Designing a minibinder against a fungal CHY-type domain-containing protein

The target is a CHY-type domain-containing protein from fungi, with the sequence: MASQSRSISSPPSPKAQTQSSDPQPTIHGISLTPLTQCAHWHSPLDIIAVKHACCRKFYACISCHNALETDHKPRVWEKKNWEEKAVFCGKCKRIWSVREYVNGENEEDGTPRCGDCGAGWNPGCKKHWGLYFDLEGGL

The starting binder is: NKKKRILKKLKIIYKKLKKLSKKVKKSNNLEELQQMYATAMIYDAQVHKLNSNEEDYQMAEDEFDKVYIFLEKIQRKLMEKIYEAKKAQ

All structures and outcomes described here are computed predictions rather than measurements.

1. The first variant puts alanine in place of the binder's Glu54, which grazes the target's Ser43, and arginine in place of Ile69, which grazes the target's Lys127 and His128. The calculation strongly disfavors it and cannot place it reliably, so the starting design remains the reference. Arginine may bring unwelcome positive charge near Lys127, though the two edits cannot be separated.

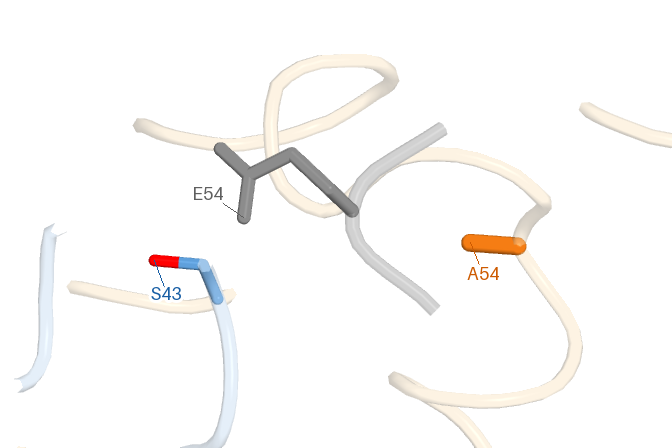
Alanine in place of Glu54, overlaid on the reference pose, with the old side chain gray, the new one orange and the target's Ser43 blue. In every panel, a dashed line is a polar contact in that particular model; only those that persist from model to model count as bonds in the text.

2. In the binder's second helix, tyrosine goes in place of Met41, which rests on the target's Asn66 and Ala67, and threonine in place of His48, which lies against the target's His40. The pair is disfavored and not kept. No dependable binding mode emerges; tyrosine could be too bulky, or threonine too short to reach His40.

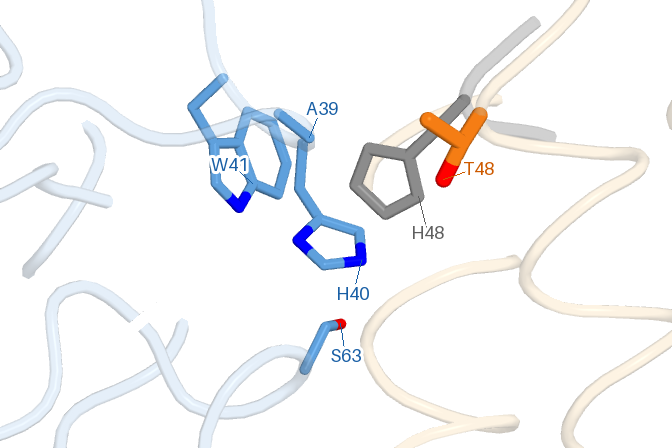
Threonine in place of His48, with the target's Ala39, His40, Trp41 and Ser63.

3. Glutamine goes in place of Met79, a residue of the binder's fourth helix that leans on the target's Pro74. The calculation favors this variant, and it becomes the reference. Gln79 hydrogen-bonds to the target's Asn66, so the gain probably comes from giving that amide a polar partner on a side chain about as long as methionine.

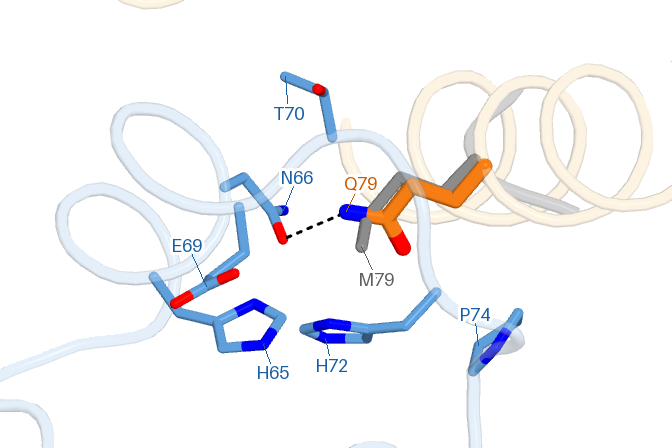
Glutamine in place of Met79, among target residues including Asn66 and Pro74.

4. Next come histidine in place of Asn51, a binder loop residue whose backbone hydrogen-bonds to the target's His42, and phenylalanine in place of Tyr68, which sits against the target's Trp41. The variant is favored, and both edits enter the reference. His51 keeps the backbone bond and adds contact with Trp41, while Phe68 stays on that tryptophan; the binder's Tyr83 loses touch with the target's His72. Fuller coverage of the indole is a plausible reason, but either edit could be responsible.

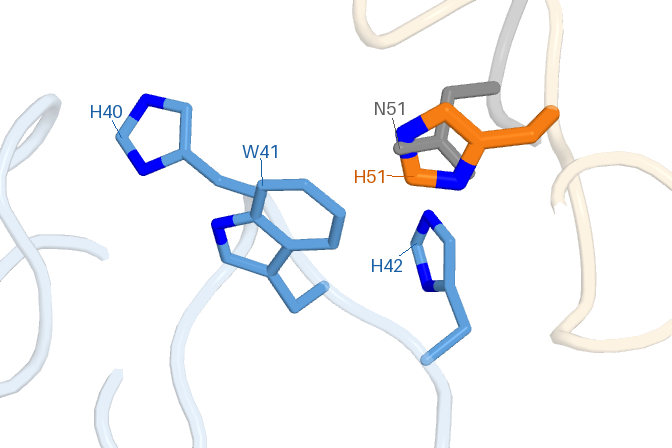
Histidine in place of Asn51, with the target's His40, Trp41 and His42.

5. Serine goes in place of Lys9, in the binder's first helix, where it has no lasting contact with the target. The calculation is indifferent, and the reference stands. Serine makes no steady contact either, as expected away from the interface.

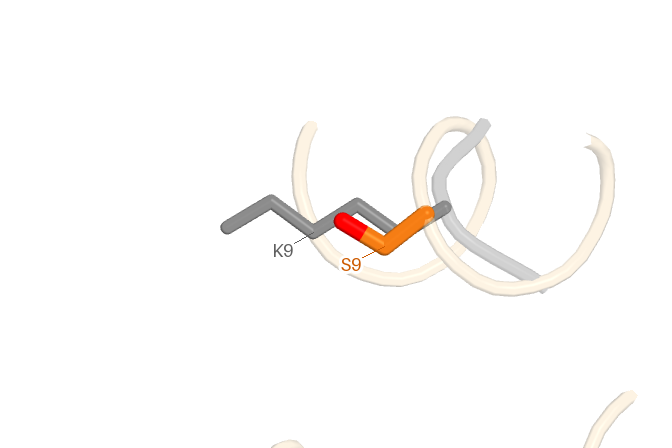
Serine in place of Lys9, with no target residue near enough to draw.

6. This variant has glutamate in place of both Asp44, which hydrogen-bonds to the target's Ser63, and Tyr83, which lies along the target's Lys73. It is strongly disfavored and set aside. The model finds no trustworthy arrangement for the complex, so contacts cannot tell us whether the longer acid or the missing ring matters more.

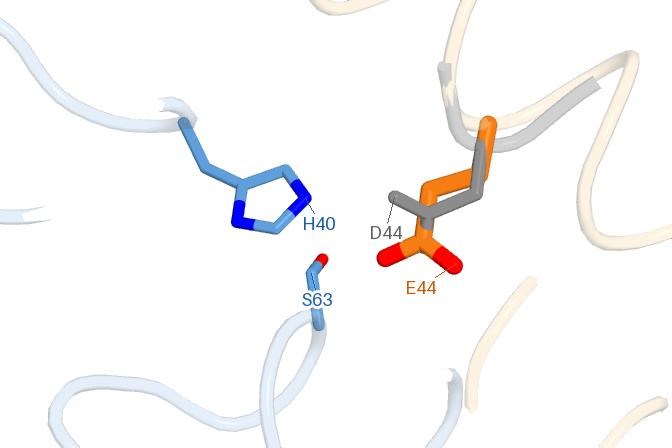
Glutamate in place of Asp44, overlaid on the reference pose, with the target's His40 and Ser63.

7. Glutamate in place of Tyr83, the binder's contact with the target's Lys73, is now paired with leucine in place of Glu80, which touches the target's Pro74. The calculation disfavors the combination, leaving the reference unchanged. Both new residues keep their partners, and the backbone bond to the target's His42 shifts from the binder's His51 to Ser52. Glu83 forms no salt bridge, and may offer the lysine's hydrocarbon stem less surface than a ring does.

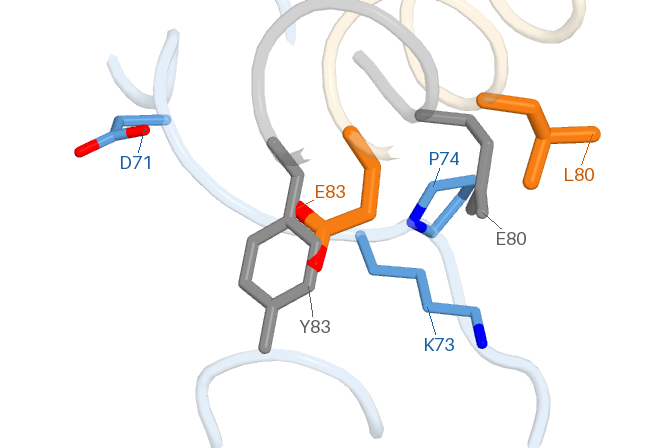
Glutamate in place of Tyr83 and leucine in place of Glu80, with the target's Asp71, Lys73 and Pro74.

8. Here we have tryptophan in place of Tyr37 and glutamate in place of Gln79. The tyrosine hydrogen-bonds to the backbone of the target's Asn66 and touches Asn66 and Thr70; the glutamine hydrogen-bonds to Asn66 and, in this reference, also touches Pro74. The variant is heavily disfavored and dropped. Trp37 retains only packing with Asn66, and Glu79 only packing with Pro74. Losing both hydrogen bonds to the asparagine is the likely cost.

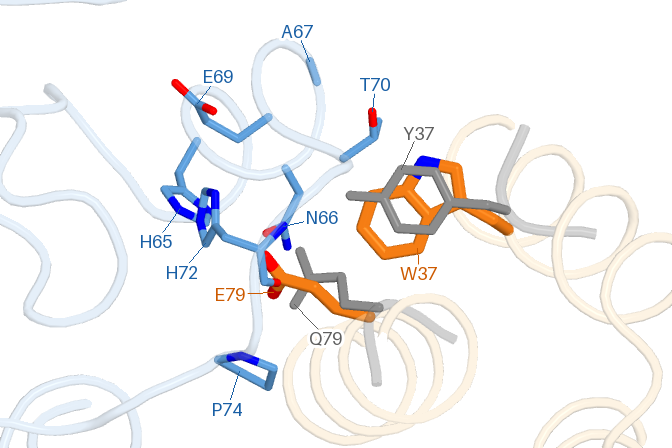
Tryptophan in place of Tyr37 and glutamate in place of Gln79, near the target's Asn66, Thr70 and Pro74.

9. Valine goes in place of Asp44, the partner of the target's Ser63, and glutamine in place of Glu61, which forms a salt bridge with the target's Lys127. The calculation sees little difference, so the reference stays. Both new side chains only brush their partners. Meanwhile the binder's Asp65 gains a hydrogen bond to the target's His128, and the binder's Glu72 switches from His128 to Asn66. The lost interactions seem dispensable, or are offset by this rearrangement.

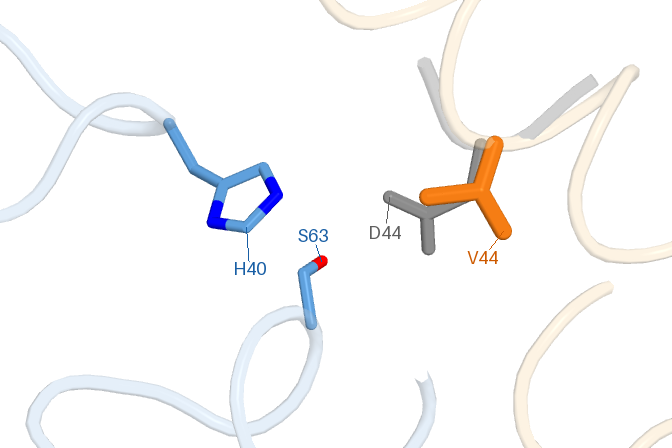
Valine in place of Asp44, with the target's His40 and Ser63.

10. The edits are glutamate in place of Met41, over the target's Asn66 and Ala67, and leucine in place of Tyr83, against the target's Lys73. This variant is disfavored and goes no further. Glu41 scarcely reaches the methionine's partners, while Leu83 still meets Lys73. A charge beside the small nonpolar Ala67 may be a poor fit, and removing the aromatic ring may also contribute.

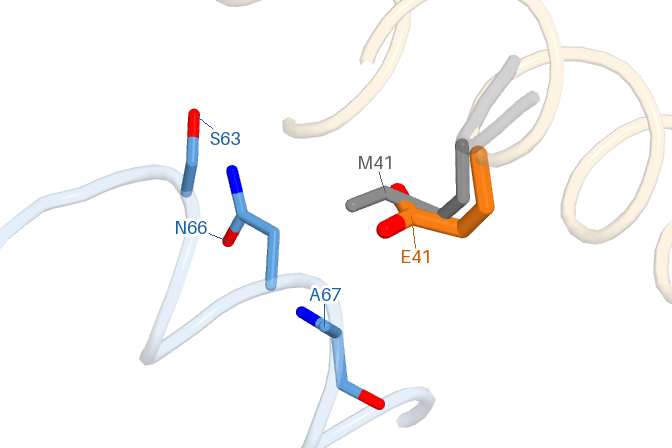
Glutamate in place of Met41, with the target's Ser63, Asn66 and Ala67.

11. Glutamate in place of Asp44, at the target's Ser63, now accompanies lysine in place of Glu80, at the target's Pro74. The calculation strongly disfavors them, and neither is retained. Both keep their partners, but the binder's His51 loses its backbone bond to the target's His42, and Gln79 comes off Pro74. The longer acid might push the binder out of position, or Lys80 might be repelled by the target's Lys73.

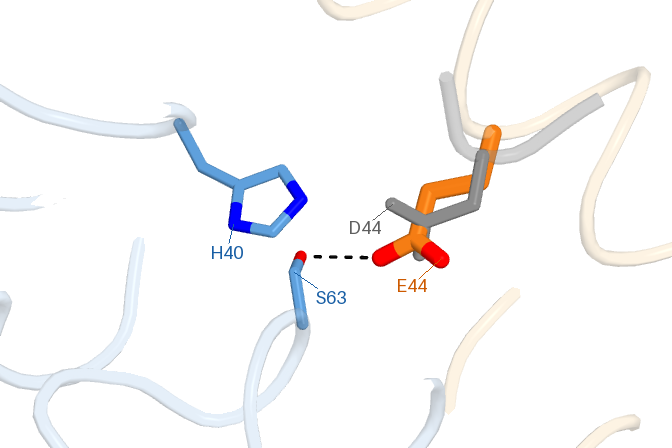
Glutamate in place of Asp44, with the target's His40 and Ser63.

12. Isoleucine goes in place of Tyr37, which engages the target's Asn66 and Thr70, and tyrosine in place of Lys86, which pairs with the target's Asp71. The variant is strongly disfavored, and the reference holds. No reliable complex is predicted. Isoleucine cannot supply the tyrosine's hydrogen bond, nor tyrosine the lysine's charge, so either loss could matter.

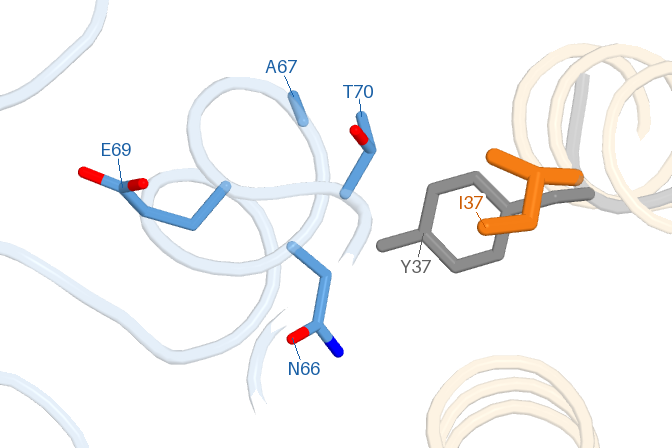
Isoleucine in place of Tyr37, overlaid on the reference pose, with the target's Asn66, Ala67, Glu69 and Thr70.

13. Leucine in place of Asp44, facing the target's Ser63, comes with glutamine in place of Glu61, facing the target's Lys127. The calculation disfavors this variant, and it is discarded. Leu44 presses against Ser63 without a hydrogen bond, and Gln61 hardly reaches Lys127. Variant 9 differs only in having valine at 44, which points to the leucine. Together with the glutamate variants, this suggests little room beside Ser63.

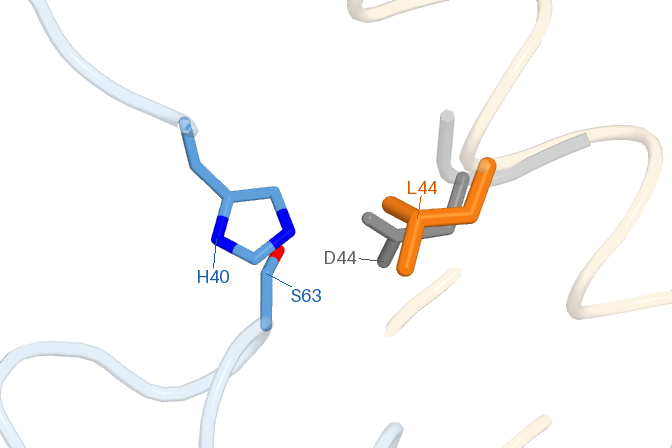
Leucine in place of Asp44, with the target's His40 and Ser63.

14. The single edit is leucine in place of Gln75, which hydrogen-bonds to the target's Asn66. The calculation neither favors nor disfavors it, so glutamine stays. Leu75 lies against Asn66, and the binder's Glu72 leaves the target's His128 to hydrogen-bond to the asparagine, while the binder's Asp65 picks up His128. Neighbors seem able to cover for the missing bond.

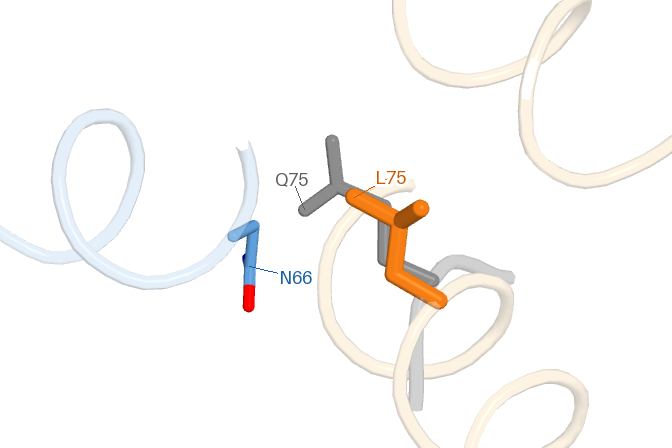
Leucine in place of Gln75, with the target's Asn66.

15. Glutamate goes in place of His51, which touches the target's Trp41 and makes the backbone bond to His42. This edit alone is strongly disfavored, and histidine is kept. Glu51 only skims the target's His40, Trp41 and His42, losing both interactions. Since asparagine and histidine each support the backbone bond, a negative charge probably sits badly against this aromatic loop.

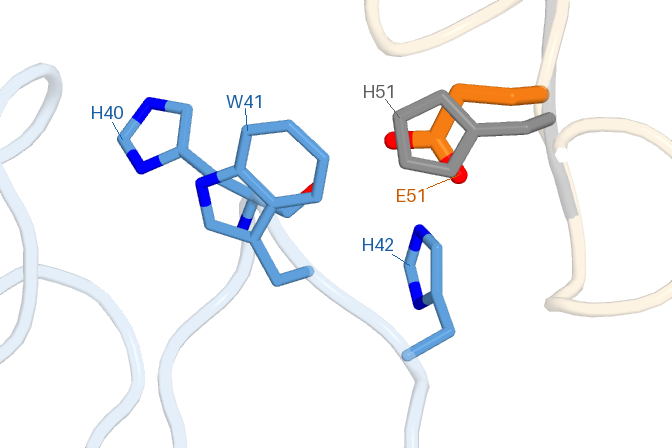
Glutamate in place of His51, with the target's His40, Trp41 and His42.

16. Now tyrosine goes in place of Asp65, which forms a salt bridge with the target's Lys127, and alanine in place of Phe68, on the target's Trp41. The calculation heavily disfavors the pair, and the reference is unchanged. Tyr65 spreads across the target's Trp41, Gly124, Lys127 and His128, and Ala68 still touches Trp41. However, Lys127 loses its salt bridges to both binder positions 61 and 65, and His51 loses its backbone bond. The added packing apparently cannot replace those interactions and the phenylalanine ring.

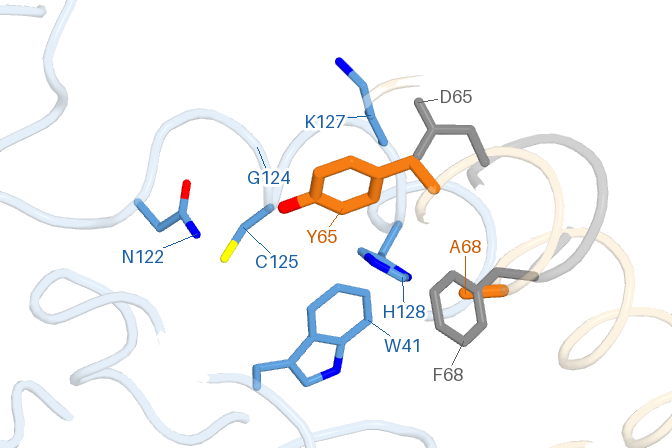
Tyrosine in place of Asp65 and alanine in place of Phe68, near the target's Trp41, Gly124, Lys127 and His128.

17. Alanine goes in place of Ser52, a binder loop residue grazing the target's His42, and valine in place of Glu72, which hydrogen-bonds to the target's His128 and touches Leu131. The variant is strongly favored and becomes the reference. Ala52 remains peripheral, whereas Val72 nestles against the target's Ile62 and Leu131. His128 now hydrogen-bonds to the binder's Asp65 and packs with Phe68 and Ile69. Removing a charge from this nonpolar patch is the likeliest explanation, although the valine is never tested alone.

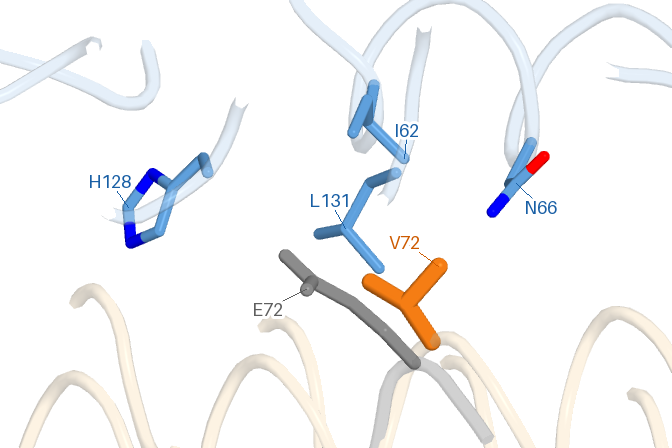
Valine in place of Glu72, with the target's Ile62, Asn66, His128 and Leu131.

18. This variant carries glutamine in place of Met41, on the target's Asn66 and Ala67, and alanine in place of Arg76, which touches the target's Pro74 and Leu131 and hydrogen-bonds to the Leu131 backbone. The calculation rates it about level with the reference, which is retained. Gln41 makes only faint contact, Ala76 keeps just Pro74, and the binder's Phe68 gains the target's Ile62. Neither original side chain appears essential, so the earlier losses with edits at 41 may reflect bulk, charge or the accompanying edits.

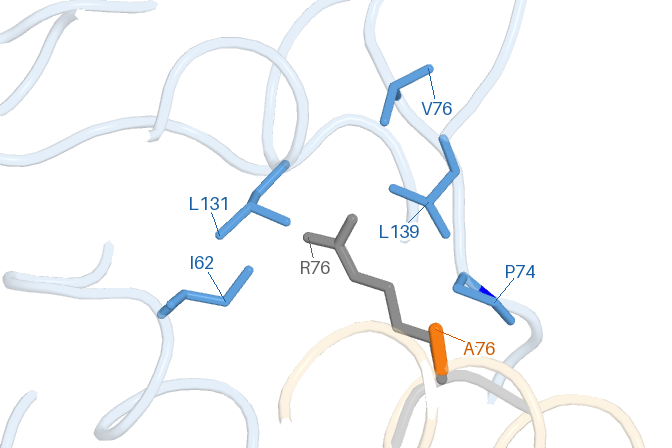
Alanine in place of Arg76, near the target's Ile62, Pro74, Val76 and Leu131.

19. Leucine goes in place of Glu80, which now only grazes the target's Pro74. The calculation shows no real preference, and the edit is not adopted. Leu80 contacts the target's Lys73 and Pro74, but the binder's Glu84 loses its salt bridge to Lys73, perhaps cancelling the gain. This hints that Glu83 caused the loss in variant 7, although the reference has since changed.

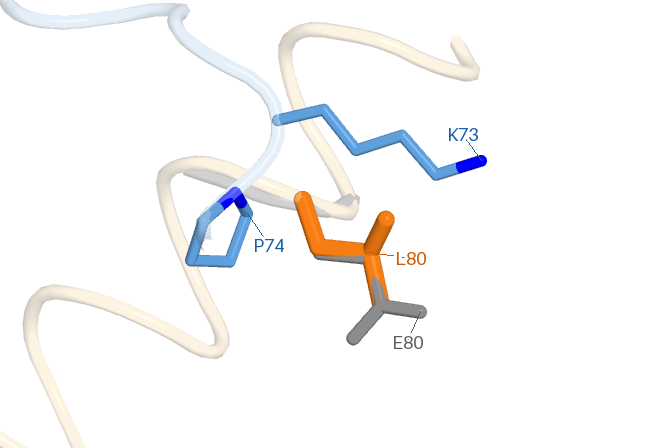
Leucine in place of Glu80, with the target's Lys73 and Pro74.

The best design is variant 17, which carries His51, Ala52, Phe68, Val72 and Gln79. The calculation strongly favors it over the start and predicts its interface with confidence. Its sequence is: NKKKRILKKLKIIYKKLKKLSKKVKKSNNLEELQQMYATAMIYDAQVHKLHANEEDYQMAEDEFDKVFIFLVKIQRKLQEKIYEAKKAQ

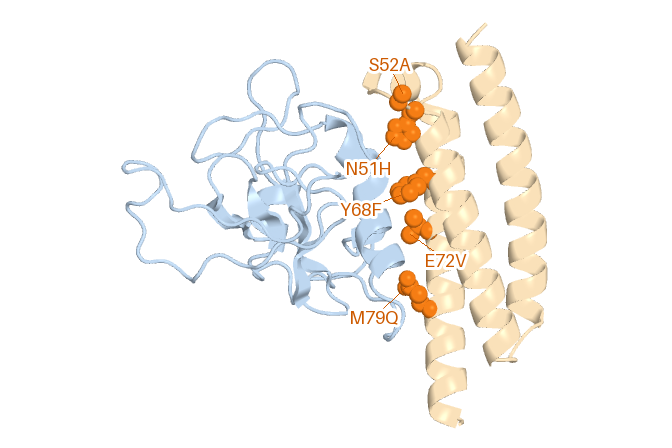
The final complex, with the target pale blue, the binder pale orange and side chains that differ from the start as orange spheres.

For this target, the predictions favor a nonpolar center with well-matched polar contacts around it. The binder's Val72 covers the target's Ile62 and Leu131, with Ile69 alongside. The target's Trp41 is surrounded by rings at binder positions 48, 51, 57 and 68, and a backbone bond from position 51 to the target's His42 accompanies every favored variant.

The target's Asn66 appears to want hydrogen-bond partners, supplied by the binder's Tyr37 and Gln79, with Gln75 more replaceable. The binder's Asp65 serves the target's Lys127 and His128, assisted at the lysine by Glu61. At the edge, the binder's Tyr83 and Glu84 meet the target's Lys73, and Lys86 pairs with its Asp71. Position 44 does best with a compact side chain, aspartate or valine, while 9, 76 and 80 show some tolerance.

The clearest things to avoid are glutamate at 51 and leucine at 44. On the weaker evidence of paired edits, the predictions also argue against glutamate at 44 or 72, arginine at 69, replacing Tyr37 or Tyr83, and giving up both acids that face the target's Lys127.